Target, a signal transduction histidine kinase from Nonomuraea (possibly a single domain of it): MRGGRSLAETLGEDLDEWSARTGITVETWALPDHDVPPRLADGIRRALREALANVERFSRPRVVSVAITVSPSGLRMTVADDGEGTGWELAGLRAVFAELGGRVSANHLPGQGTTLTGVVARAR

Starting binder, a nanobody (VHH) of 115 residues: QVQLQESGGGLVQAGGSLRLSCAASGSTVSKYVATWYRQAPGKQREWVATMMPNGATDYASSVEGRFTLSRDNAKNTVYLQMNSLKPEDTAVYYCNLANKRGEYWGQGTQVTVSS

Backbone model:
């Protein structure tokens, strides 16, 4: 983590920068409400970057919704878009979640878009 | 603040169905990311299903095709319809609502599936 910024502020800036560059609207519904160990924070940022790269490259949506929570039950990241693209490359995301001890999957629903969910049990 | 009350658990035979309810007070459920978790004895709490405020849903692979999330905004309630239940679905099920400010948990409801 750089500077004195919280994880939520850092993730929010990452999302804002991506949204400005791509023109894709981001709806942020949840972000972690506390800081986490640096390794987990770095993993979350990498996972978000990989998910957004997939959205940008393959889904081409107008809107992406993001929810990231860390609780005693662990990390959960959900990224949902309204695009029709179906060619997501999950290898990078799977690698990040594997390093964190978790799992990731994506579901494609014709006419509704793609939803990606990654989970890590006992992330904190 | 927001308070959650789960209900609908109980004892059911394998192959049966149950509908869990998560009724909220203090705020509108559609403003939150709604998630069901479960915890079996001796195991870690496990993610089951999530609904985003815009209605997008996702499910753990172990329950996909058998469980369905829904939301009734008039009753301020999130539901988990559980069909084709298996003994391995036996657990305490917890409802979670989360937003940017934090998260809220219910007390849990026991589901027991007998073979």
């Amino acid at each position: 983590m750089r500077g004195g910024r919280s994880l939520a502020e850092t993730l929010g800036e990452d999302l804002d920068e991506w949204s400005a560059r791509t023109g894709i609207t981001v709806e942020t519904w949840a972000l972690p409400d506390h800081d986490v160990p640096p390794r987990l924070a770095d993993g979350i940022r990498r996972a978000l970057r990989e998910a957004l790269a997939n959205v940008e490259r393959f889904s081409r949506p107008r809107v992406v919704s993001v929810a990231i929570t860390v609780s005693p039950s662990g990390l959960r990241m959900t990224v949902a878009d309204d695009g029709e693209g179906t060619g997501w490359e999950l290898a990078g995301l799977r690698a990040v979640f594997a390093e964190l001890g978790g799992r990731v999957s994506a579901n494609h629903l014709p006419g509704q878009g793609t939803t990606l969910t990654g989970v890590v049990a006992r992330a904190r | 603040q927001v308070q959650l009350q789960e209900s609908g658990g109980g004892l059911v035979q394998a192959g049966g169905s149950l509908r869990l309810s998560c009724a909220a007070s203090g705020s509108t459920v559609s403003k939150y990311v709604a998630t069901w978790y479960r915890q079996a004895p001796g195991k870690q709490r496990e993610w089951v299903a999530t609904m985003m405020p815009n209605g997008a849903t996702d499910y753990a692979s172990s329950v996909e095709g058998r469980f369905t999330l829904s939301r009734d905004n008039a009753k301020n309630t999130v539901y988990l319809q559980m069909n084709s239940l298996k003994p391995e679905d036996t657990a305490v099920y917890y409802c979670n609502l989360a937003n940017k400010r934090g998260e809220y948990w219910g007390q849990g409801t026991q589901v027991t599936v007998s073979s």

Residues are numbered sequentially along each chain, without an antibody numbering scheme. All structures were computed, and the binding outcomes rest on those predictions rather than on measurement.

The site lay mostly on the target's strands, across small or polar residues such as Ser65, Ala67, Thr69, Thr78, Thr115 and Thr117, with Arg76 among them. Neighbouring loops supplied Trp29, Asp33, Ser71 and Ser73.

In the starting binder, Val33 of CDR1 lay against the target's Trp29 and Ala67, and Thr35 hydrogen-bonded to the target's Arg76. CDR2 made contact through Met52, Pro53, Asn54 and Asp58, and CDR3 through Lys100 and Glu103. The framework took part too: Trp47 rested on the target's Arg76, Thr117 and Val119, while Arg45 and Trp105 met its Ser73. This binder was the first working design, meaning the best so far, against which each mutant was compared.

## Mutant 1: P53F

Introduced into this binder, P53F was a large setback for predicted binding. Pro53 in CDR2 had rested against the target's Trp29, and with phenylalanine there the complex could not be modelled reliably. Proline offers a compact surface to an indole ring while restraining its own backbone. Phenylalanine can stack with tryptophan, but here it may have needed too much room or loosened the loop.

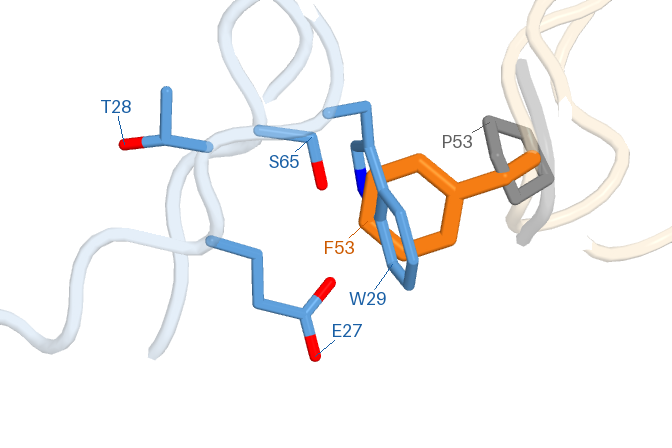
P53F laid onto the working design's pose near the target's Glu27, Thr28, Trp29 and Ser65, with the old side chain gray, the new one orange and target residues blue. Throughout, dashed lines are the polar contacts of just the one model drawn; the description keeps to bonds found in a majority of the models.

## Mutant 2: M52Q

Computed against the working design, M52Q came out strongly negative for binding. Met52 in CDR2 had spread over the target's Ser65, Val66, Ala67 and Thr78, whereas the mutant had no dependable pose. Glutamine has about the reach of methionine but ends in a polar amide, which probably could not recover on this patch the hydrogen bonds it would give up with water.

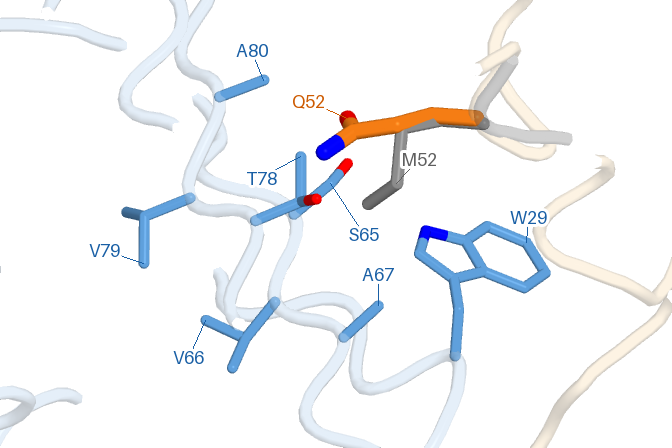
M52Q beside the target's Ser65, Val66, Ala67 and Thr78.

## Mutant 3: N99L

The N99L mutant was predicted to bind less avidly than the working design. Asn99 in CDR3 had only grazed the target's Trp29, Ala30 and Leu31. Although those residues are nonpolar, leucine yielded no convincing complex. So slight a contact explained little, and the asparagine may have mattered more for the shape of CDR3.

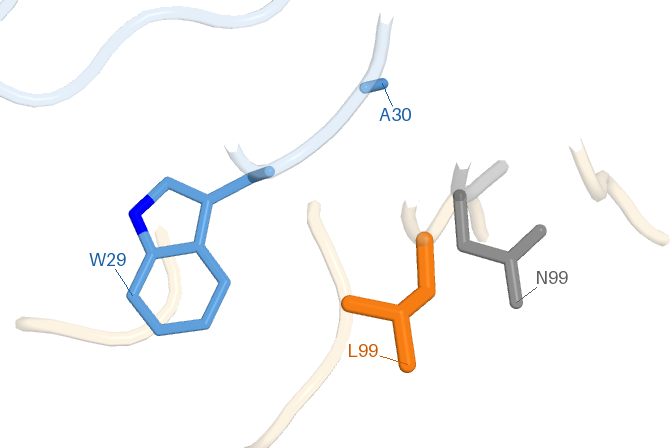
N99L near the target's Trp29 and Ala30.

## Mutant 4: G102R

There was reason to expect that G102R would weaken binding. Gly102 in CDR3 had sat just within reach of the target's Asp33. An arginine might in principle have formed a salt bridge there, but the mutant's placement on the target was uncertain. Glycine permits backbone angles that other residues resist, and the loop may have depended on that freedom.

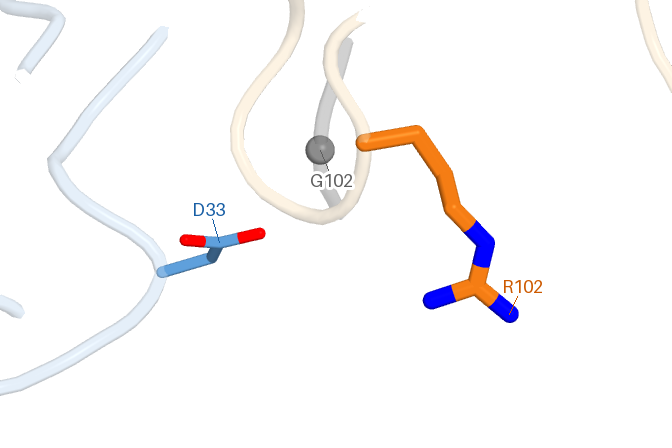
G102R near the target's Asp33.

## Mutant 5: N54Y

In the model, introducing N54Y set binding back severely. Asn54 in CDR2 had hydrogen-bonded to the target's Ser65, and the tyrosine mutant settled into no trustworthy pose. Tyrosine can also form hydrogen bonds, but its hydroxyl sits at the far end of a rigid ring. That bulk, or the loss of a residue well suited to turns, was a plausible cause.

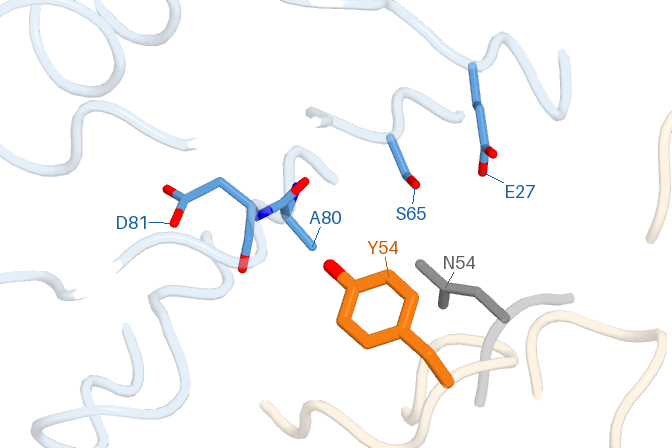
N54Y among the target's Glu27, Ser65, Ala80 and Asp81.

## Mutant 6: K100H

The computed effect of K100H on binding was negative relative to the working design. Lys100 in CDR3 had lain against the target's Thr28, and with histidine the binder could not be placed with confidence. Lysine's flexible chain can drape over a threonine while its charge stays in water. The shorter, stiffer and mostly neutral histidine presumably could not reproduce that fit.

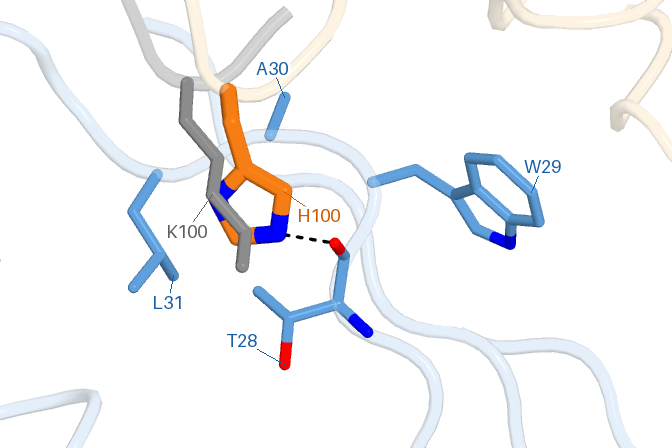
K100H beside the target's Thr28, Trp29, Ala30 and Leu31.

## Mutant 7: N99K

The N99K mutant was expected to bind far less avidly than the working design. The light contact of the binder's Asn99 with the target's Trp29, Ala30 and Leu31 gave way to an unreliable pose. Lysine fared worse than leucine had, perhaps because it was longer and added a positive charge directly before the binder's Lys100 and Arg101.

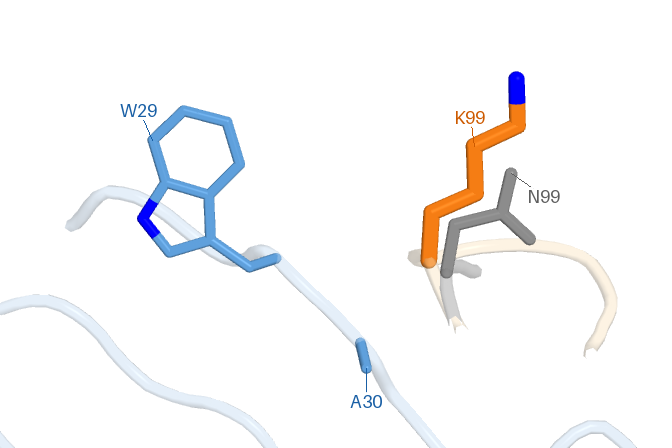
N99K near the target's Trp29 and Ala30.

## Mutant 8: N99D

The prediction gave reason to expect stronger binding from N99D. Asp99 brushed the target's Trp29, Ala30 and Leu31 just as Asn99 had, so the contacts did not explain the gain. Aspartate keeps the size and shape of asparagine, unlike leucine or lysine, and its charge may have steadied the loop beside the binder's Lys100 and Arg101. N99D was carried forward into the working design.

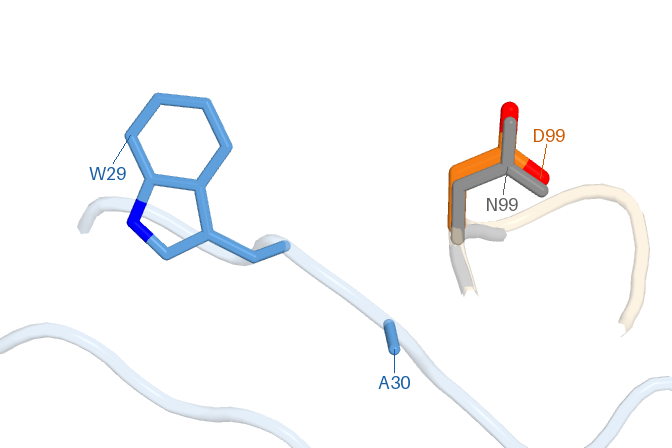
N99D near the target's Trp29 and Ala30.

## Mutant 9: D58H

Placed in the working design, D58H was a major setback for predicted binding. Asp58 in CDR2 had hydrogen-bonded to the target's Ser105 and Thr117 and fitted against Thr115 and Thr117. No credible pose was found with histidine. These short hydroxyl-bearing residues hold a partner close to the strands, probably leaving too little space for an imidazole ring.

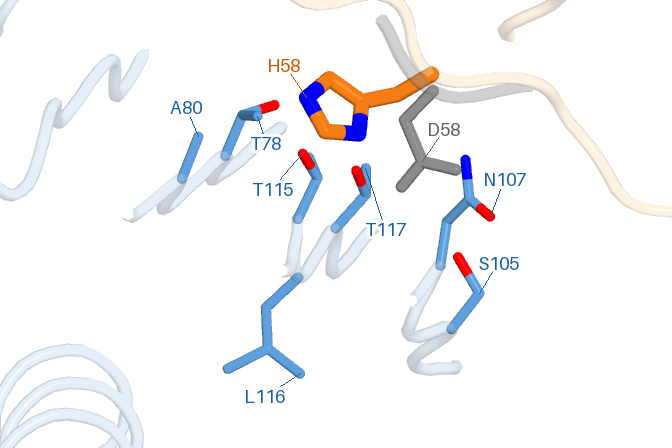
D58H laid onto the working design's pose, near the target's Ser105, Asn107, Thr115 and Thr117.

## Mutant 10: G102L

Computed against the working design, G102L was heavily unfavorable for binding. The binder's Gly102 had skimmed the target's Asp33, and Leu102 made no consistent contact with the target. A nonpolar side chain had nothing to offer a carboxylate and, like arginine earlier, may have changed the backbone of CDR3.

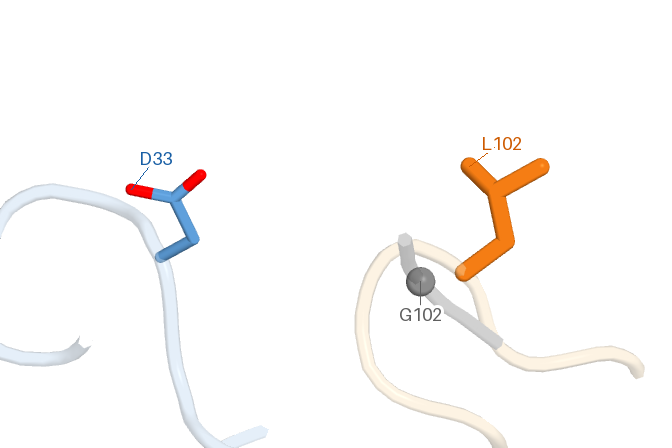
G102L near the target's Asp33.

## Mutant 11: P53M

By prediction, the P53M mutant was likely to bind much less avidly than the working design. The fit of the binder's Pro53 against the target's Trp29 was replaced by a poorly defined complex. Methionine is nonpolar and more adaptable than phenylalanine, yet it also fared badly. This suggested that proline's compactness or backbone restraint mattered more than hydrophobicity alone.

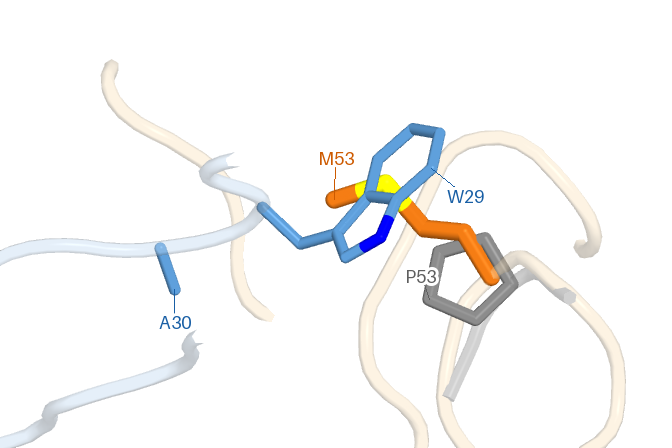
P53M laid onto the working design's pose, near the target's Trp29 and Ala30.

## Mutant 12: A98K

Weaker binding was to be expected from A98K. Ala98 in CDR3 had made only faint contact with the target's Trp29, Ala30 and Thr69. Lys98 lay against Ala30 and Thr69, hydrogen-bonded to the backbone of Leu31 and formed a salt bridge with Asp33.

The pose shifted, however. The binder's Met52 and Asn54 came to rest on the target's Trp29, and Trp47 gained a backbone hydrogen bond to the target's Ser73. Meanwhile the binder's Val33 left the target's Ala67, and Trp47 left its Thr117 and Val119. The new contacts apparently did not repay the packing lost on the strands, a reminder that a salt bridge has to be judged along with the rest of the interface.

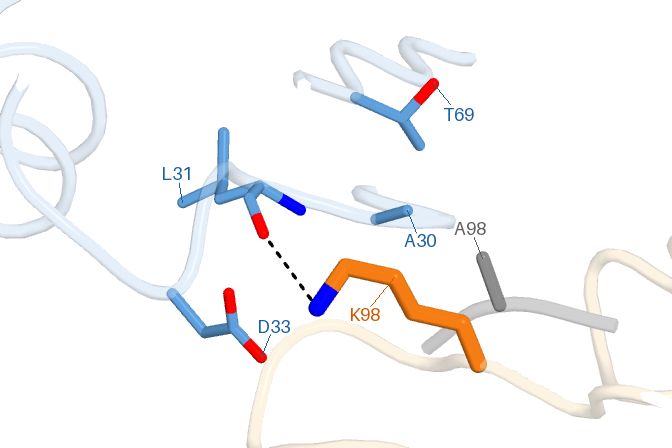
A98K among the target's Ala30, Leu31, Asp33 and Thr69.

## Mutant 13: M52F

Introduced into the working design, M52F was predicted to be a severe setback for binding. The binder's Met52 had covered the target's Ser65, Val66, Ala67 and Thr78, and phenylalanine left the pose unresolved. It kept the nonpolar character that glutamine had lacked, but its rigid ring was wider. Together, the two substitutions suggested that this patch needed a side chain both nonpolar and pliable.

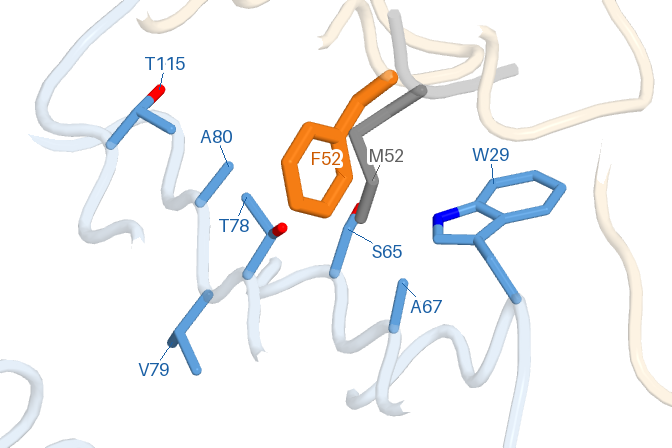
M52F among the target's Trp29, Ser65, Ala67, Thr78 and Ala80.

## Mutant 14: D58S

Computed against the working design, D58S came out positive for binding. Like Asp58, the binder's Ser58 rested on the target's Thr115 and hydrogen-bonded to Thr117. It gave up the hydrogen bond to Ser105 and the packing against Thr117, and the binder's Asn54 lost its bond to the target's Ser65.

The gain therefore did not come from added contacts. A small neutral hydroxyl may have served Thr117 without the cost of partly burying a carboxylate or the crowding suspected for histidine. D58S was carried forward alongside N99D.

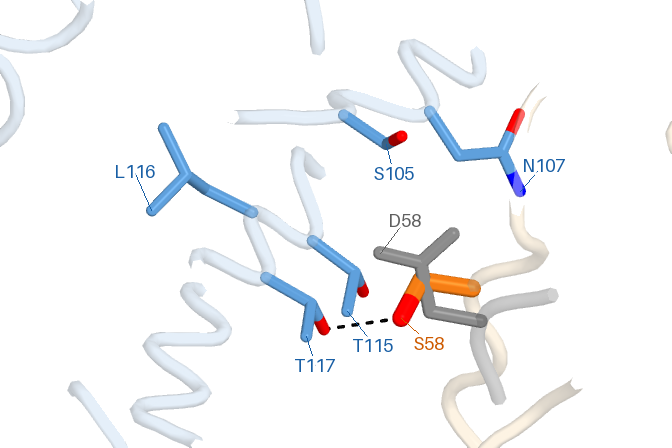
D58S beside the target's Ser105, Asn107, Thr115 and Thr117.

## Mutant 15: G102A

The G102A mutant was predicted to bind less avidly than the working design. The binder's Ala102 stayed at the fringe of the target's Asp33, as glycine had, and Asn54 regained its hydrogen bond to the target's Ser65. These contacts did not account for the decline. Since even a methyl group was unfavorable, as arginine and leucine had been, the loop probably needed glycine's backbone freedom.

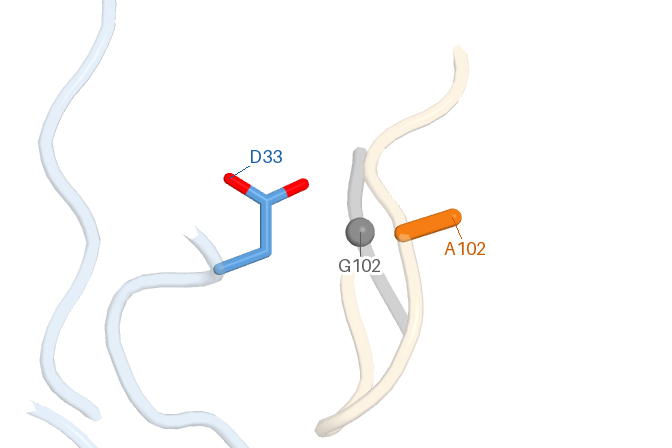
G102A near the target's Asp33.

## Mutant 16: D99N

There was reason to expect that D99N, which restored the starting residue, would make binding neither stronger nor weaker. Both side chains at binder position 99 only grazed the target's Trp29 and Ala30. Elsewhere, the binder's Val33 lost contact with the target's Trp29, while Tyr37 lost a hydrogen bond to the target's Arg76 and Trp47 no longer lay against it.

With Ser58 present, then, the earlier advantage of aspartate was not evident. Shape may have mattered more than negative charge at this position. The working design kept Asp99.

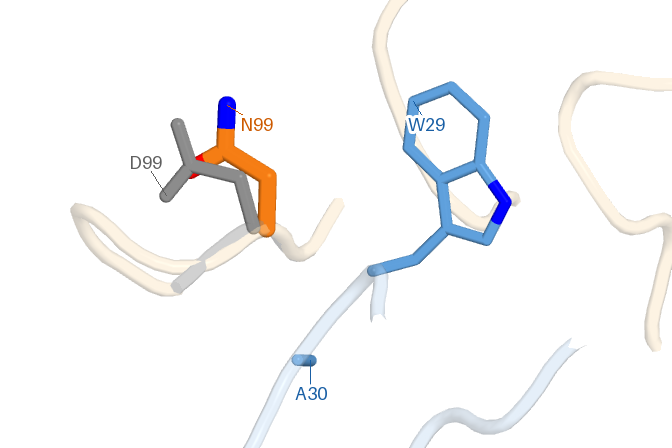
D99N near the target's Trp29 and Ala30.

## Mutant 17: T50M

Introducing T50M was a large setback for modelled binding. Thr50 in CDR2 had scarcely reached the target's Arg76 and Thr78, and Met50 settled onto Thr78. The binder's Met52 also gained contact with the target's Trp29, and Glu64 formed a hydrogen bond to its Asn107, while the binder's Glu103 came away from the target's Thr69.

The contacts alone did not explain so large a drop. A longer side chain between the binder's Trp47 and Met52 may have disturbed how the two surfaces sat together.

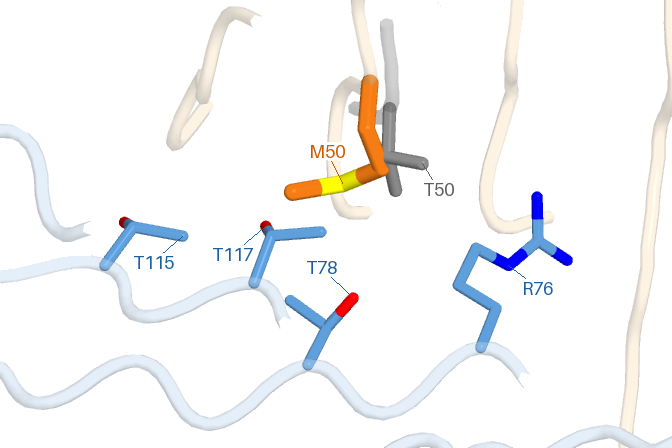
T50M near the target's Arg76, Thr78, Thr115 and Thr117.

## Mutant 18: V33W

Against the working design, the computed outcome of V33W was sharply negative for binding. Val33 in CDR1 had nestled against the target's Trp29 and Ala67, and the tryptophan mutant had no reliable pose. The target already supplied a large ring here, and the space beside it probably suited a compact aliphatic group better than another indole.

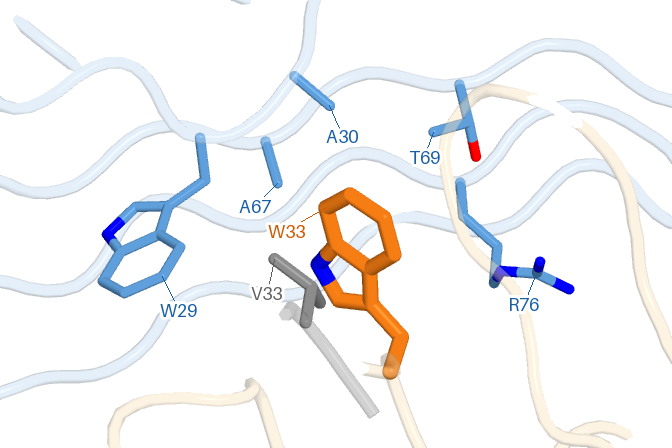
V33W among the target's Trp29, Ala30, Ala67, Thr69 and Arg76.

## The resulting design

The best design overall carried D58S+N99D: QVQLQESGGGLVQAGGSLRLSCAASGSTVSKYVATWYRQAPGKQREWVATMMPNGATSYASSVEGRFTLSRDNAKNTVYLQMNSLKPEDTAVYYCNLADKRGEYWGQGTQVTVSS

It was predicted to bind far better than the starting binder, although confidence in its interface was only moderate.

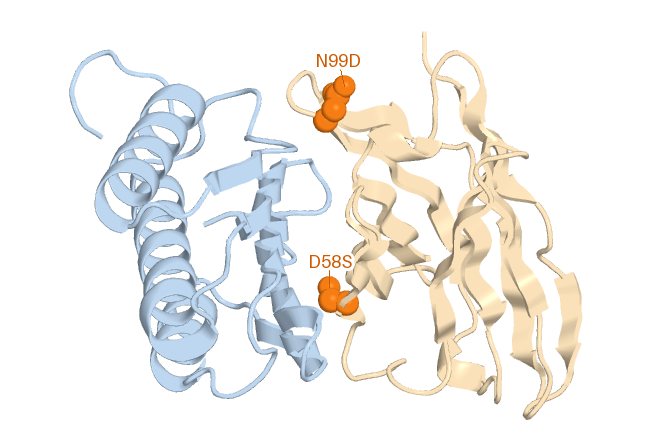
The whole final complex, with the target pale blue, the binder pale orange and the side chains that differ from the start as orange spheres.

## What the predictions favored

The modelled interface rested on closely fitted nonpolar residues. The binder's Val33 and Pro53 met the target's Trp29, with Val33 also on Ala67, and Met52 covered the target's Ser65, Val66, Ala67 and Thr78. The predictions favored compact side chains at 33 and 53 and a flexible nonpolar one at 52.

The binder's Trp47 lay across the target's Arg76, Ser105, Thr117 and Val119. Thr35 and Tyr37 hydrogen-bonded to the target's Arg76, and Tyr37 and Arg45 rested on its Ser73. The binder's Thr57 and Tyr59 made backbone hydrogen bonds to the target's Asn107 and Ser105, respectively. None of these positions was varied, so their importance was inferred from structure alone.

Facing the target's Thr115 and Thr117, the predictions favored a small neutral hydroxyl at binder position 58, along with the short Thr50 and Asn54 nearby. In CDR3 they favored alanine at 98, aspartate or asparagine at 99, glycine at 102 and lysine at 100, which lay on the target's Thr28 and shared a backbone hydrogen bond with Trp29.

The main thing to avoid was added bulk. Every aromatic ring introduced lowered predicted binding, as did long basic side chains near the target's Asp33 and a polar amide in place of the binder's Met52. On this site, the predictions favored small side chains that preserved the existing fit over larger ones that reached for new contacts.